# Side-chain substitutions in a minibinder against a Chromatiaceae RNA helicase

The surface covered by the binder was mostly helical, a patch of leucine, isoleucine and aromatic side chains with arginines alongside. It belonged to an ATP-dependent RNA helicase from Chromatiaceae, of which the sequence here may be a single domain.

Target sequence: MQQLIDQLKADDLQRLDPPVLELRLGELIRLYTSHCTSELADSVARHLEALYLHPEVSSNTAQQCALRRFAAHWRWLAARHRDGAPAATLRA

Starting binder, 82 residues: GKSSITIESQEALQFGGTYVAMASLRLGNGERALPWRLIDDKEEAEERLQELIERVKAAPPDLTEDDVFELAKEAWKEARAQ

Backbone model:
Amino acid sequence: MQQLIDQLKADDLQRLDPPVLELRLGELIRLYTSHCTSELADSVARHLEALYLHPEVSSNTAQQCALRRFAAHWRWLAARHRDGAPAATLRA
Amino acid sequence: GKSSITIESQEALQFGGTYVAMASLRLGNGERALPWRLIDDKEEAEERLQELIERVKAAPPDLTEDDVFELAKEAWKEARAQ
Repeated sequence: MQQLIDQLKADDLQRLDPPVLELRLGELIRLYTSHCTSELADSVARHLEALYLHPEVSSNTAQQCALRRFAAHWRWLAARHRDGAPAATLRA
Repeated sequence: GKSSITIESQEALQFGGTYVAMASLRLGNGERALPWRLIDDKEEAEERLQELIERVKAAPPDLTEDDVFELAKEAWKEARAQ
């Protein structure tokens, strides 16, 4: 857990290819479901932002829009964690 | 009739072998997100989203926005439990 989080904080996400970002996102989202923390929510958001800003993804407008909306959700979720709200109460 | 309550967005996003099913409702001039779901199969994710759309469309027209949102949440939860 902590080793993965430390590595993700250190990575330059803008240099990663979309398949790598997608694989990490699957792992991070699943991990968040068992360890609802602001750090994981921030990491999900940053990976989503790197993904929808990637040139190969940005050429697909529908995909980019969906990813932007999902990233906004995760940014909001991370912000609510910093305010002390439990993650389970933040979905509405 | 009454203020329209519609599906604002629905997506099944793929992240490797994982799909995230998402939906939100347009309620008056606002938008509320339903809880997202992890689903291991693309066709199942799309089917669950379509079922949600049909349940929201079938909602009694006299329900309040809060009631429709709760109905949608329960429908979304029931689909996951099955």

All structures and outcomes below came from computation, and no affinity was measured.

In the starting model, the binder laid its strands across this patch. Binder Leu13, Phe15, Val20, Met22 and Trp36 all touched target Phe70, while binder Glu11 and Asp40 formed salt bridges with target Arg69 and Arg30, respectively. Each design was made from, and compared with, the best one so far, called the working design.

1. Ala33Glu changed a residue in the binder's third strand that had no consistent contact with the target. It was predicted to be harmless but no improvement, and was not kept. The glutamate lay against target Arg69, while binder Leu38 lost touch with target Arg30. The gain and loss may have offset each other.

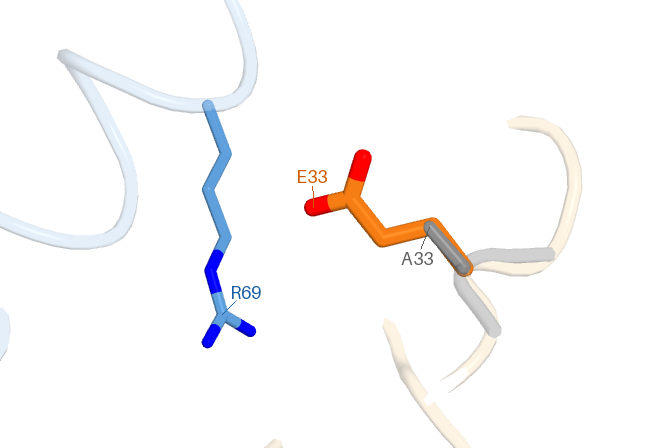
Ala33Glu beside target Arg69, with the old binder laid onto the new pose, the old side chain gray, the new one orange and the target blue. These views use one predicted model apiece and draw its polar contacts as dashes; a bond that most other predictions lack is treated as absent in the text.

2. Leu13Met + Pro35Asp replaced a first-strand leucine that rested on target Leu67 and Phe70, and a loop proline that grazed target Arg91. The pair was predicted to be harmful, and the binder could no longer be placed reliably. A more flexible side chain on the patch or a less constrained loop could have been responsible.

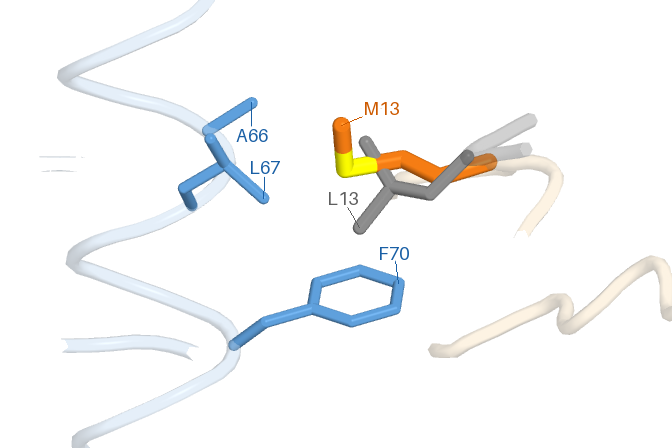
Leu13Met with target Ala66, Leu67 and Phe70.

3. Phe15Tyr + Leu38Glu altered two strand residues. Binder Phe15 sat among target Glu22, Leu25, Ile29, Leu48, Leu67 and Phe70, and binder Leu38 touched target Ile29 and Arg30. The prediction was that this was harmful, with no dependable binding geometry. Both substitutions brought polar groups to largely nonpolar contacts, where shedding water would probably be costly, but their effects could not be separated.

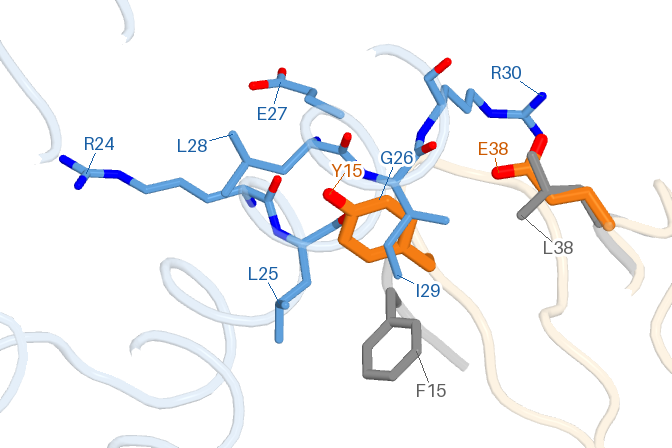
Phe15Tyr + Leu38Glu laid onto the earlier design's pose, with target residues Arg24 through Arg30.

4. Glu65Arg + Phe69Tyr changed two positions in the binder's second helix, neither in steady contact with the target. Together they were predicted to be very helpful, and this became the working design. Binder Arg65 brushed target Trp76, and binder Tyr69 lightly touched target His73 and Ala92. Elsewhere, binder Glu8 met target Arg69 and binder Leu34 met target Arg69 and Phe70, while binder Leu13 and Thr18 lost packing against target Leu67 and Arg30, respectively. The helix may have extended the interface, although such light contacts hardly explained so large a gain.

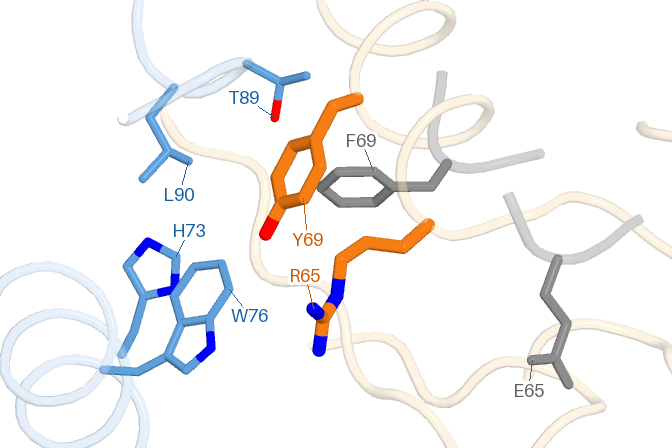
Glu65Arg + Phe69Tyr with target His73, Trp76, Thr89 and Leu90, the old binder laid onto the new pose.

5. Asp41Ser removed a charge from a binder loop position with no regular target partner. Predicted to be helpful, it was carried forward. The serine made no steady contact either, but binder Leu13, Thr18 and Leu38 gained packing against target Phe70, Gly26 and Thr33, respectively. Binder Glu8 left target Arg69, and binder Asp40 lost its salt bridge to target Arg30. The benefit was presumably indirect, perhaps through the way the loop settled.

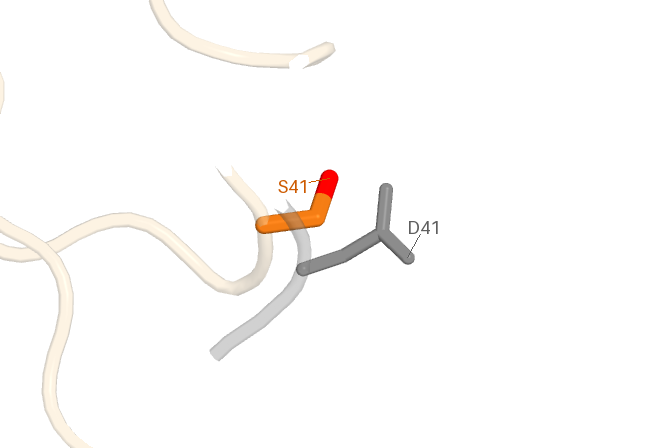
Asp41Ser, with no target residue close enough to be drawn.

6. Arg65Met replaced the helix arginine, which by now lay against target Trp76. This substitution was predicted to be very harmful. Methionine found no lasting partner, and contacts shifted elsewhere: binder Glu31 gained a salt bridge to target Arg69, for example, while binder Leu13, Thr18 and Leu34 each lost a contact. Arginine's flat, positive end group can interact well with a tryptophan ring, which may be what methionine could not supply.

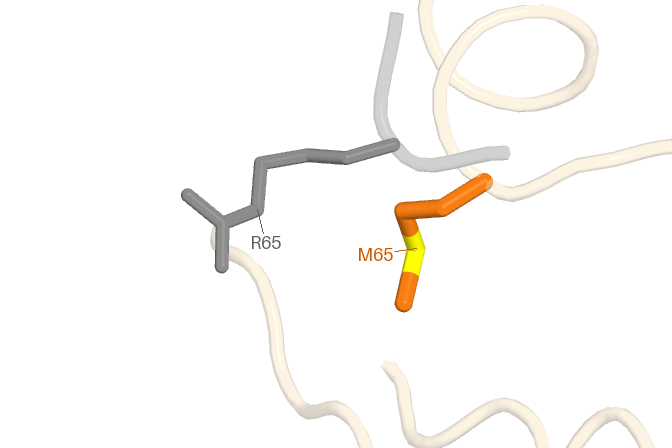
Arg65Met, with the old binder laid onto the new pose and no target residue near enough to draw.

7. Gly17Leu + Thr18Ile changed a loop glycine that skimmed target Arg30 and a second-strand threonine that touched target Gly26 and hydrogen-bonded to the same arginine. The combination came out as very harmful in the prediction, leaving the binder's position uncertain. Isoleucine had no hydroxyl for that bond, and leucine may have crowded the target or strained the loop. Either could have sufficed.

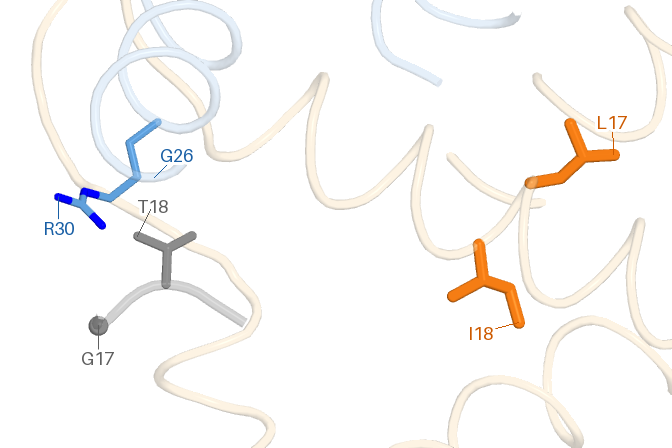
Gly17Leu + Thr18Ile laid onto the earlier design's pose, beside target Gly26 and Arg30.

8. Glu11Ile put a branched hydrocarbon in place of the first-strand glutamate that rested against target Ala66. It was predicted to be strongly harmful. Isoleucine held no steady contact, binder Leu34 and Leu38 came away from target Arg69 and Thr33, respectively, and the salt bridge from binder Asp66 to target Arg80 disappeared. An acidic side chain probably suited this spot near target Arg69, with which the glutamate had paired in the starting model.

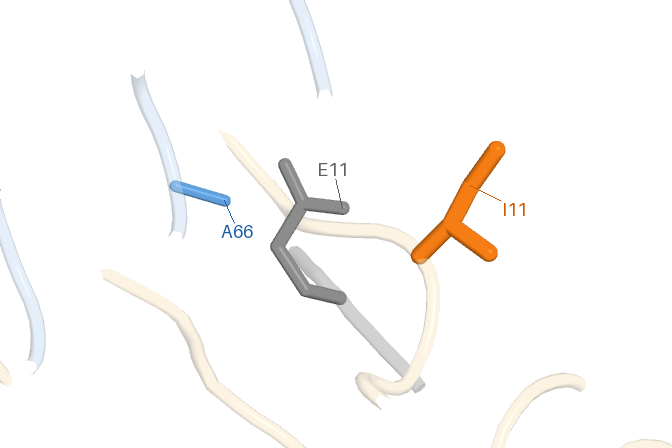
Glu11Ile beside target Ala66.

9. Phe15Arg replaced the first-strand ring that nestled among target Glu22, Leu25, Ile29, Leu48, Leu67 and Phe70. The predicted effect was very harmful, and no trustworthy complex emerged. Although target Glu22 offered an opposite charge, the rest of this pocket was nonpolar, and burying an arginine there probably cost more than a salt bridge could repay.

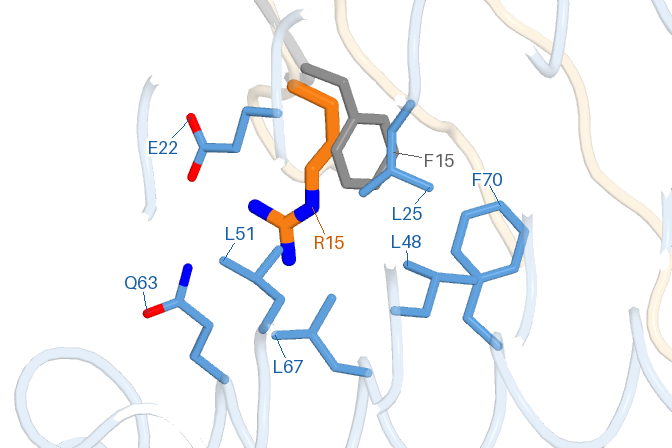
Phe15Arg with target Glu22, Leu25, Leu48, Leu51, Gln63, Leu67 and Phe70.

10. Phe15Lys exchanged the same ring, with the same six target neighbours, for a slimmer, flexible side chain. Lysine too was predicted to be very harmful and gave no reliable placement. Its methylene groups apparently could not stand in for a broad aromatic surface, and its charge presumably raised the same difficulty as arginine's.

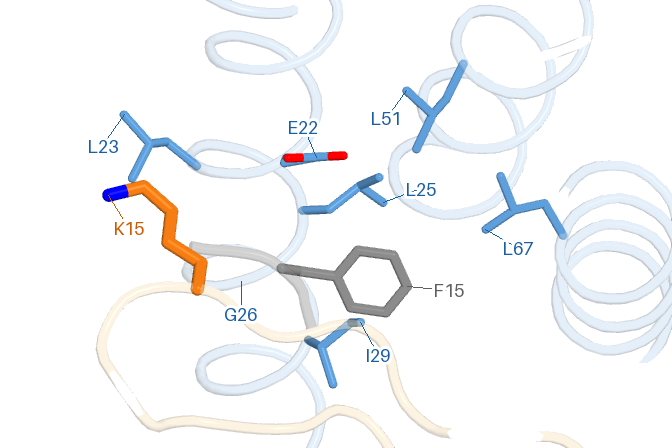
Phe15Lys laid onto the earlier design's pose, among target residues including Glu22, Leu25, Ile29 and Leu67.

11. Val20Ala shortened a second-strand residue in light contact with target Ile29 and Phe70. The substitution was predicted to be harmful. Alanine still reached target Phe70, binder Gly16 gained a backbone hydrogen bond to target Glu22, and binder Asp40 again paired with target Arg30. However, binder Ser9, Leu13 and Thr18 each lost a contact. Valine's bulk may have held the sheet at a spacing that suited its neighbours.

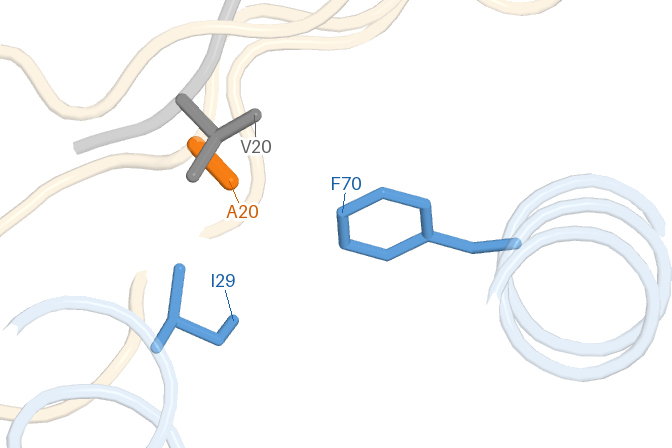
Val20Ala with target Ile29 and Phe70.

12. Leu34Glu introduced an acid at a binder loop position that lay against target Arg69, Phe70 and His73. Modelling marked it as harmful. The glutamate stayed against target Arg69 and His73 but lost target Phe70, and it formed no salt bridge with the arginine. A carboxylate partly shielded from water without a charge partner was a plausible cause.

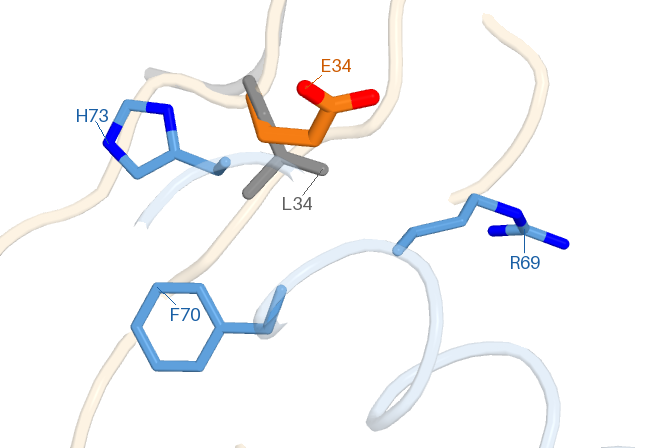
Leu34Glu with target Arg69, Phe70 and His73.

13. Arg65Phe + Glu70Asp altered the binder's second helix, where the arginine leaned on target Trp76 and the glutamate just reached target Ala88. This design was predicted to be very harmful. Neither new residue kept a steady contact, and binder Ser9 and Thr18 lost their hydrogen bonds to target Arg69 and Arg30, although binder Glu31 gained a salt bridge to target Arg69. As with methionine, losing the arginine seemed a likely cause, but the shortened acid may have contributed.

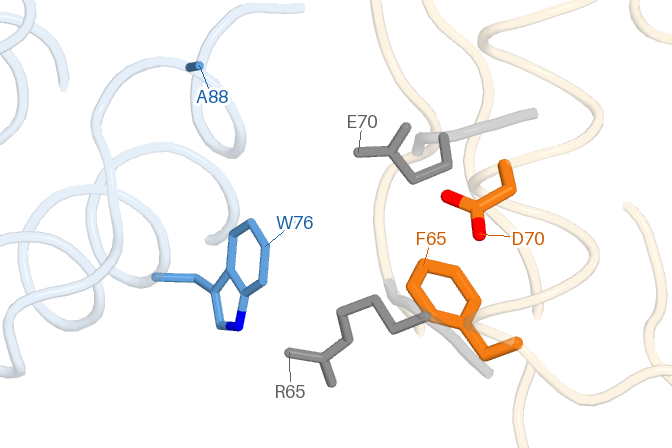
Arg65Phe + Glu70Asp with target Trp76 and Ala88.

14. Leu34Ile moved the branch point of the loop side chain that touched target Arg69, Phe70 and His73. It was predicted to be helpful and entered the working design. Isoleucine retained only target His73, while binder Arg32 came to lie against target Arg69 and binder Ser9 lost its hydrogen bond there. Since both isoleucine and glutamate gave up target Phe70, that loss could not explain their opposite outcomes. Staying nonpolar while letting the neighbouring strand settle may have mattered more.

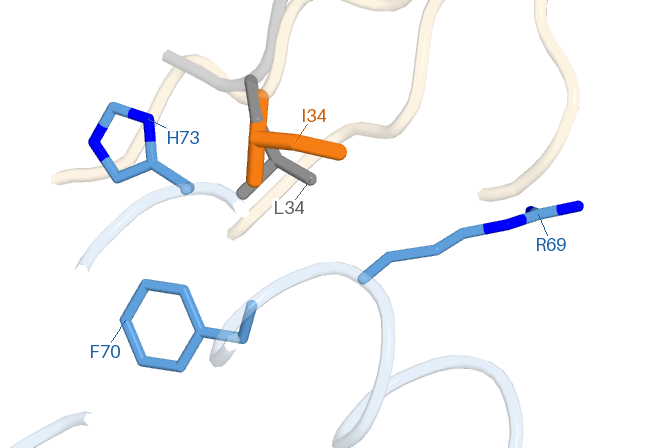
Leu34Ile with target Arg69, Phe70 and His73.

15. Arg32Gln neutralized the third-strand arginine that lay against target Arg69, where two positive charges were close together. The change was predicted to be very harmful. Glutamine only grazed target Arg69, which lost its salt bridge with binder Glu8 and its hydrogen bond with binder Ser24, while regaining one with binder Ser9. Binder Trp36 also parted from target Ala92. Arginines can stack despite their charge, especially near an acid, and such a pairing may have organized this polar network.

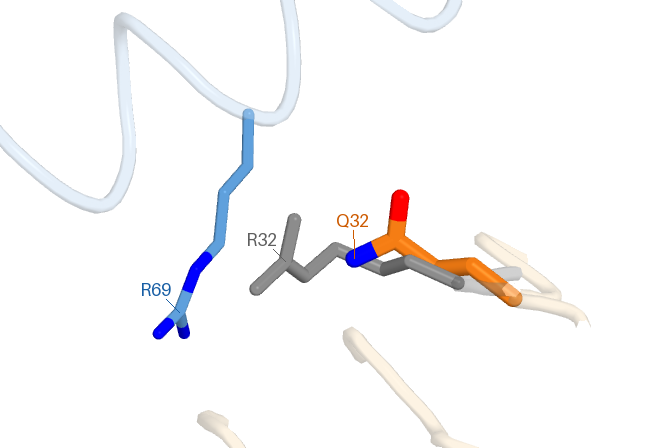
Arg32Gln beside target Arg69.

16. Phe15Val + Ile34Arg replaced both the ring in the target's leucine-rich pocket and the loop isoleucine resting on target His73. In the prediction the pair was very harmful, and the binder had no well-defined position. Valine probably left much of the pocket empty, while arginine put a charge where glutamate had fared poorly. Neither substitution was tested alone.

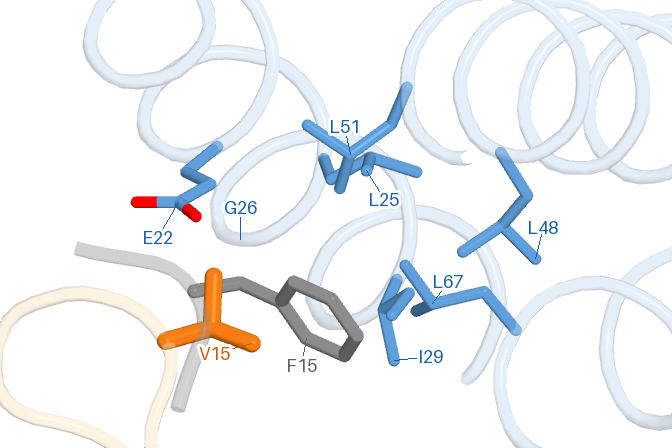
Phe15Val with target Glu22, Leu25, Gly26, Ile29, Leu48, Leu51 and Leu67.

17. Trp36Ser changed the fourth-strand tryptophan that touched target Ile29, Phe70, His73, Trp74 and Ala92 and hydrogen-bonded to that histidine. A strongly harmful effect was predicted. Serine kept only target Phe70, and binder Thr18 lost its hydrogen bonds to target Gly26 and Arg30. Binder Leu38 gained target Ile29, and binder Arg65 came near the like charge of target Arg80. Serine was probably far too small to replace a ring system that bridged so much of the patch.

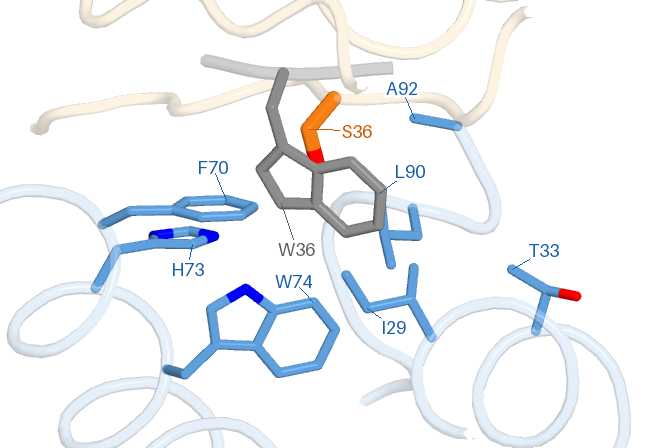
Trp36Ser with target Ile29, Thr33, Phe70, His73, Trp74, Leu90 and Ala92.

18. Phe15Val + Leu38Phe took the aromatic ring from the target's leucine-rich pocket and added one on the fourth strand, where leucine touched target Thr33. The exchange was predicted to be very harmful, with no credible arrangement of the complex. A ring elsewhere apparently did not compensate for an underfilled pocket, and it may have caused crowding of its own.

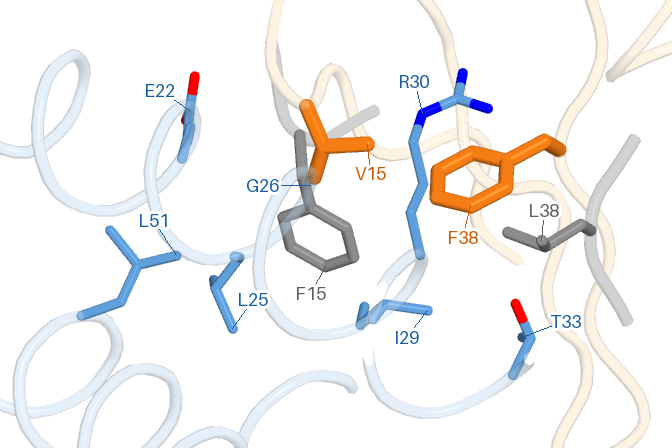
Phe15Val + Leu38Phe with target Glu22, Leu25, Gly26, Ile29, Arg30, Thr33 and Leu51.

The best overall was design 14, carrying Leu34Ile + Asp41Ser + Glu65Arg + Phe69Tyr. It was predicted to be far better than the start, and its interface was modelled with confidence.

Final binder: GKSSITIESQEALQFGGTYVAMASLRLGNGERAIPWRLIDSKEEAEERLQELIERVKAAPPDLTRDDVYELAKEAWKEARAQ

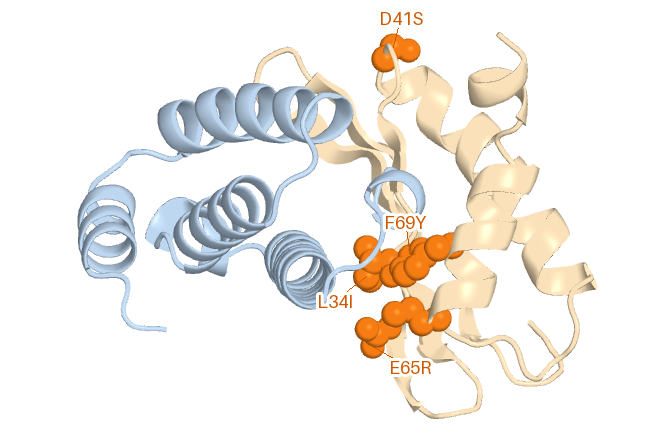
The whole final complex, with the target pale blue, the binder pale orange and the side chains that differ from the start as orange spheres.

The predictions favored two large aromatic anchors on the binder: Phe15 in the pocket lined by target Leu25, Ile29, Leu48, Leu67 and Phe70, and Trp36 against target Phe70, His73 and Trp74. Around them, they preferred valine to alanine at binder position 20, and isoleucine to leucine or glutamate at position 34. Binder Leu13 and Leu38 added nonpolar packing, and binder Thr18 hydrogen-bonded to target Gly26 and Arg30, although these three were changed only in paired substitutions.

At the margins, the predictions favored particular polar side chains. Binder Glu8, Ser24 and Arg32 surrounded target Arg69, binder Glu11 lay on target Ala66, and serine outperformed aspartate at binder position 41 without steady contact. From the binder's second helix, Arg65 and Tyr69 met target Trp76, with the tyrosine also hydrogen-bonded to target His73, while binder Asp66 paired with target Arg80 and binder Lys73 reached the backbone of target Ala88. The changes to avoid, by these predictions, were putting charge into the nonpolar pocket, shrinking either anchor, and exchanging binder Glu11, Arg32 or Arg65 for the uncharged residues tried, even where like charges sat side by side.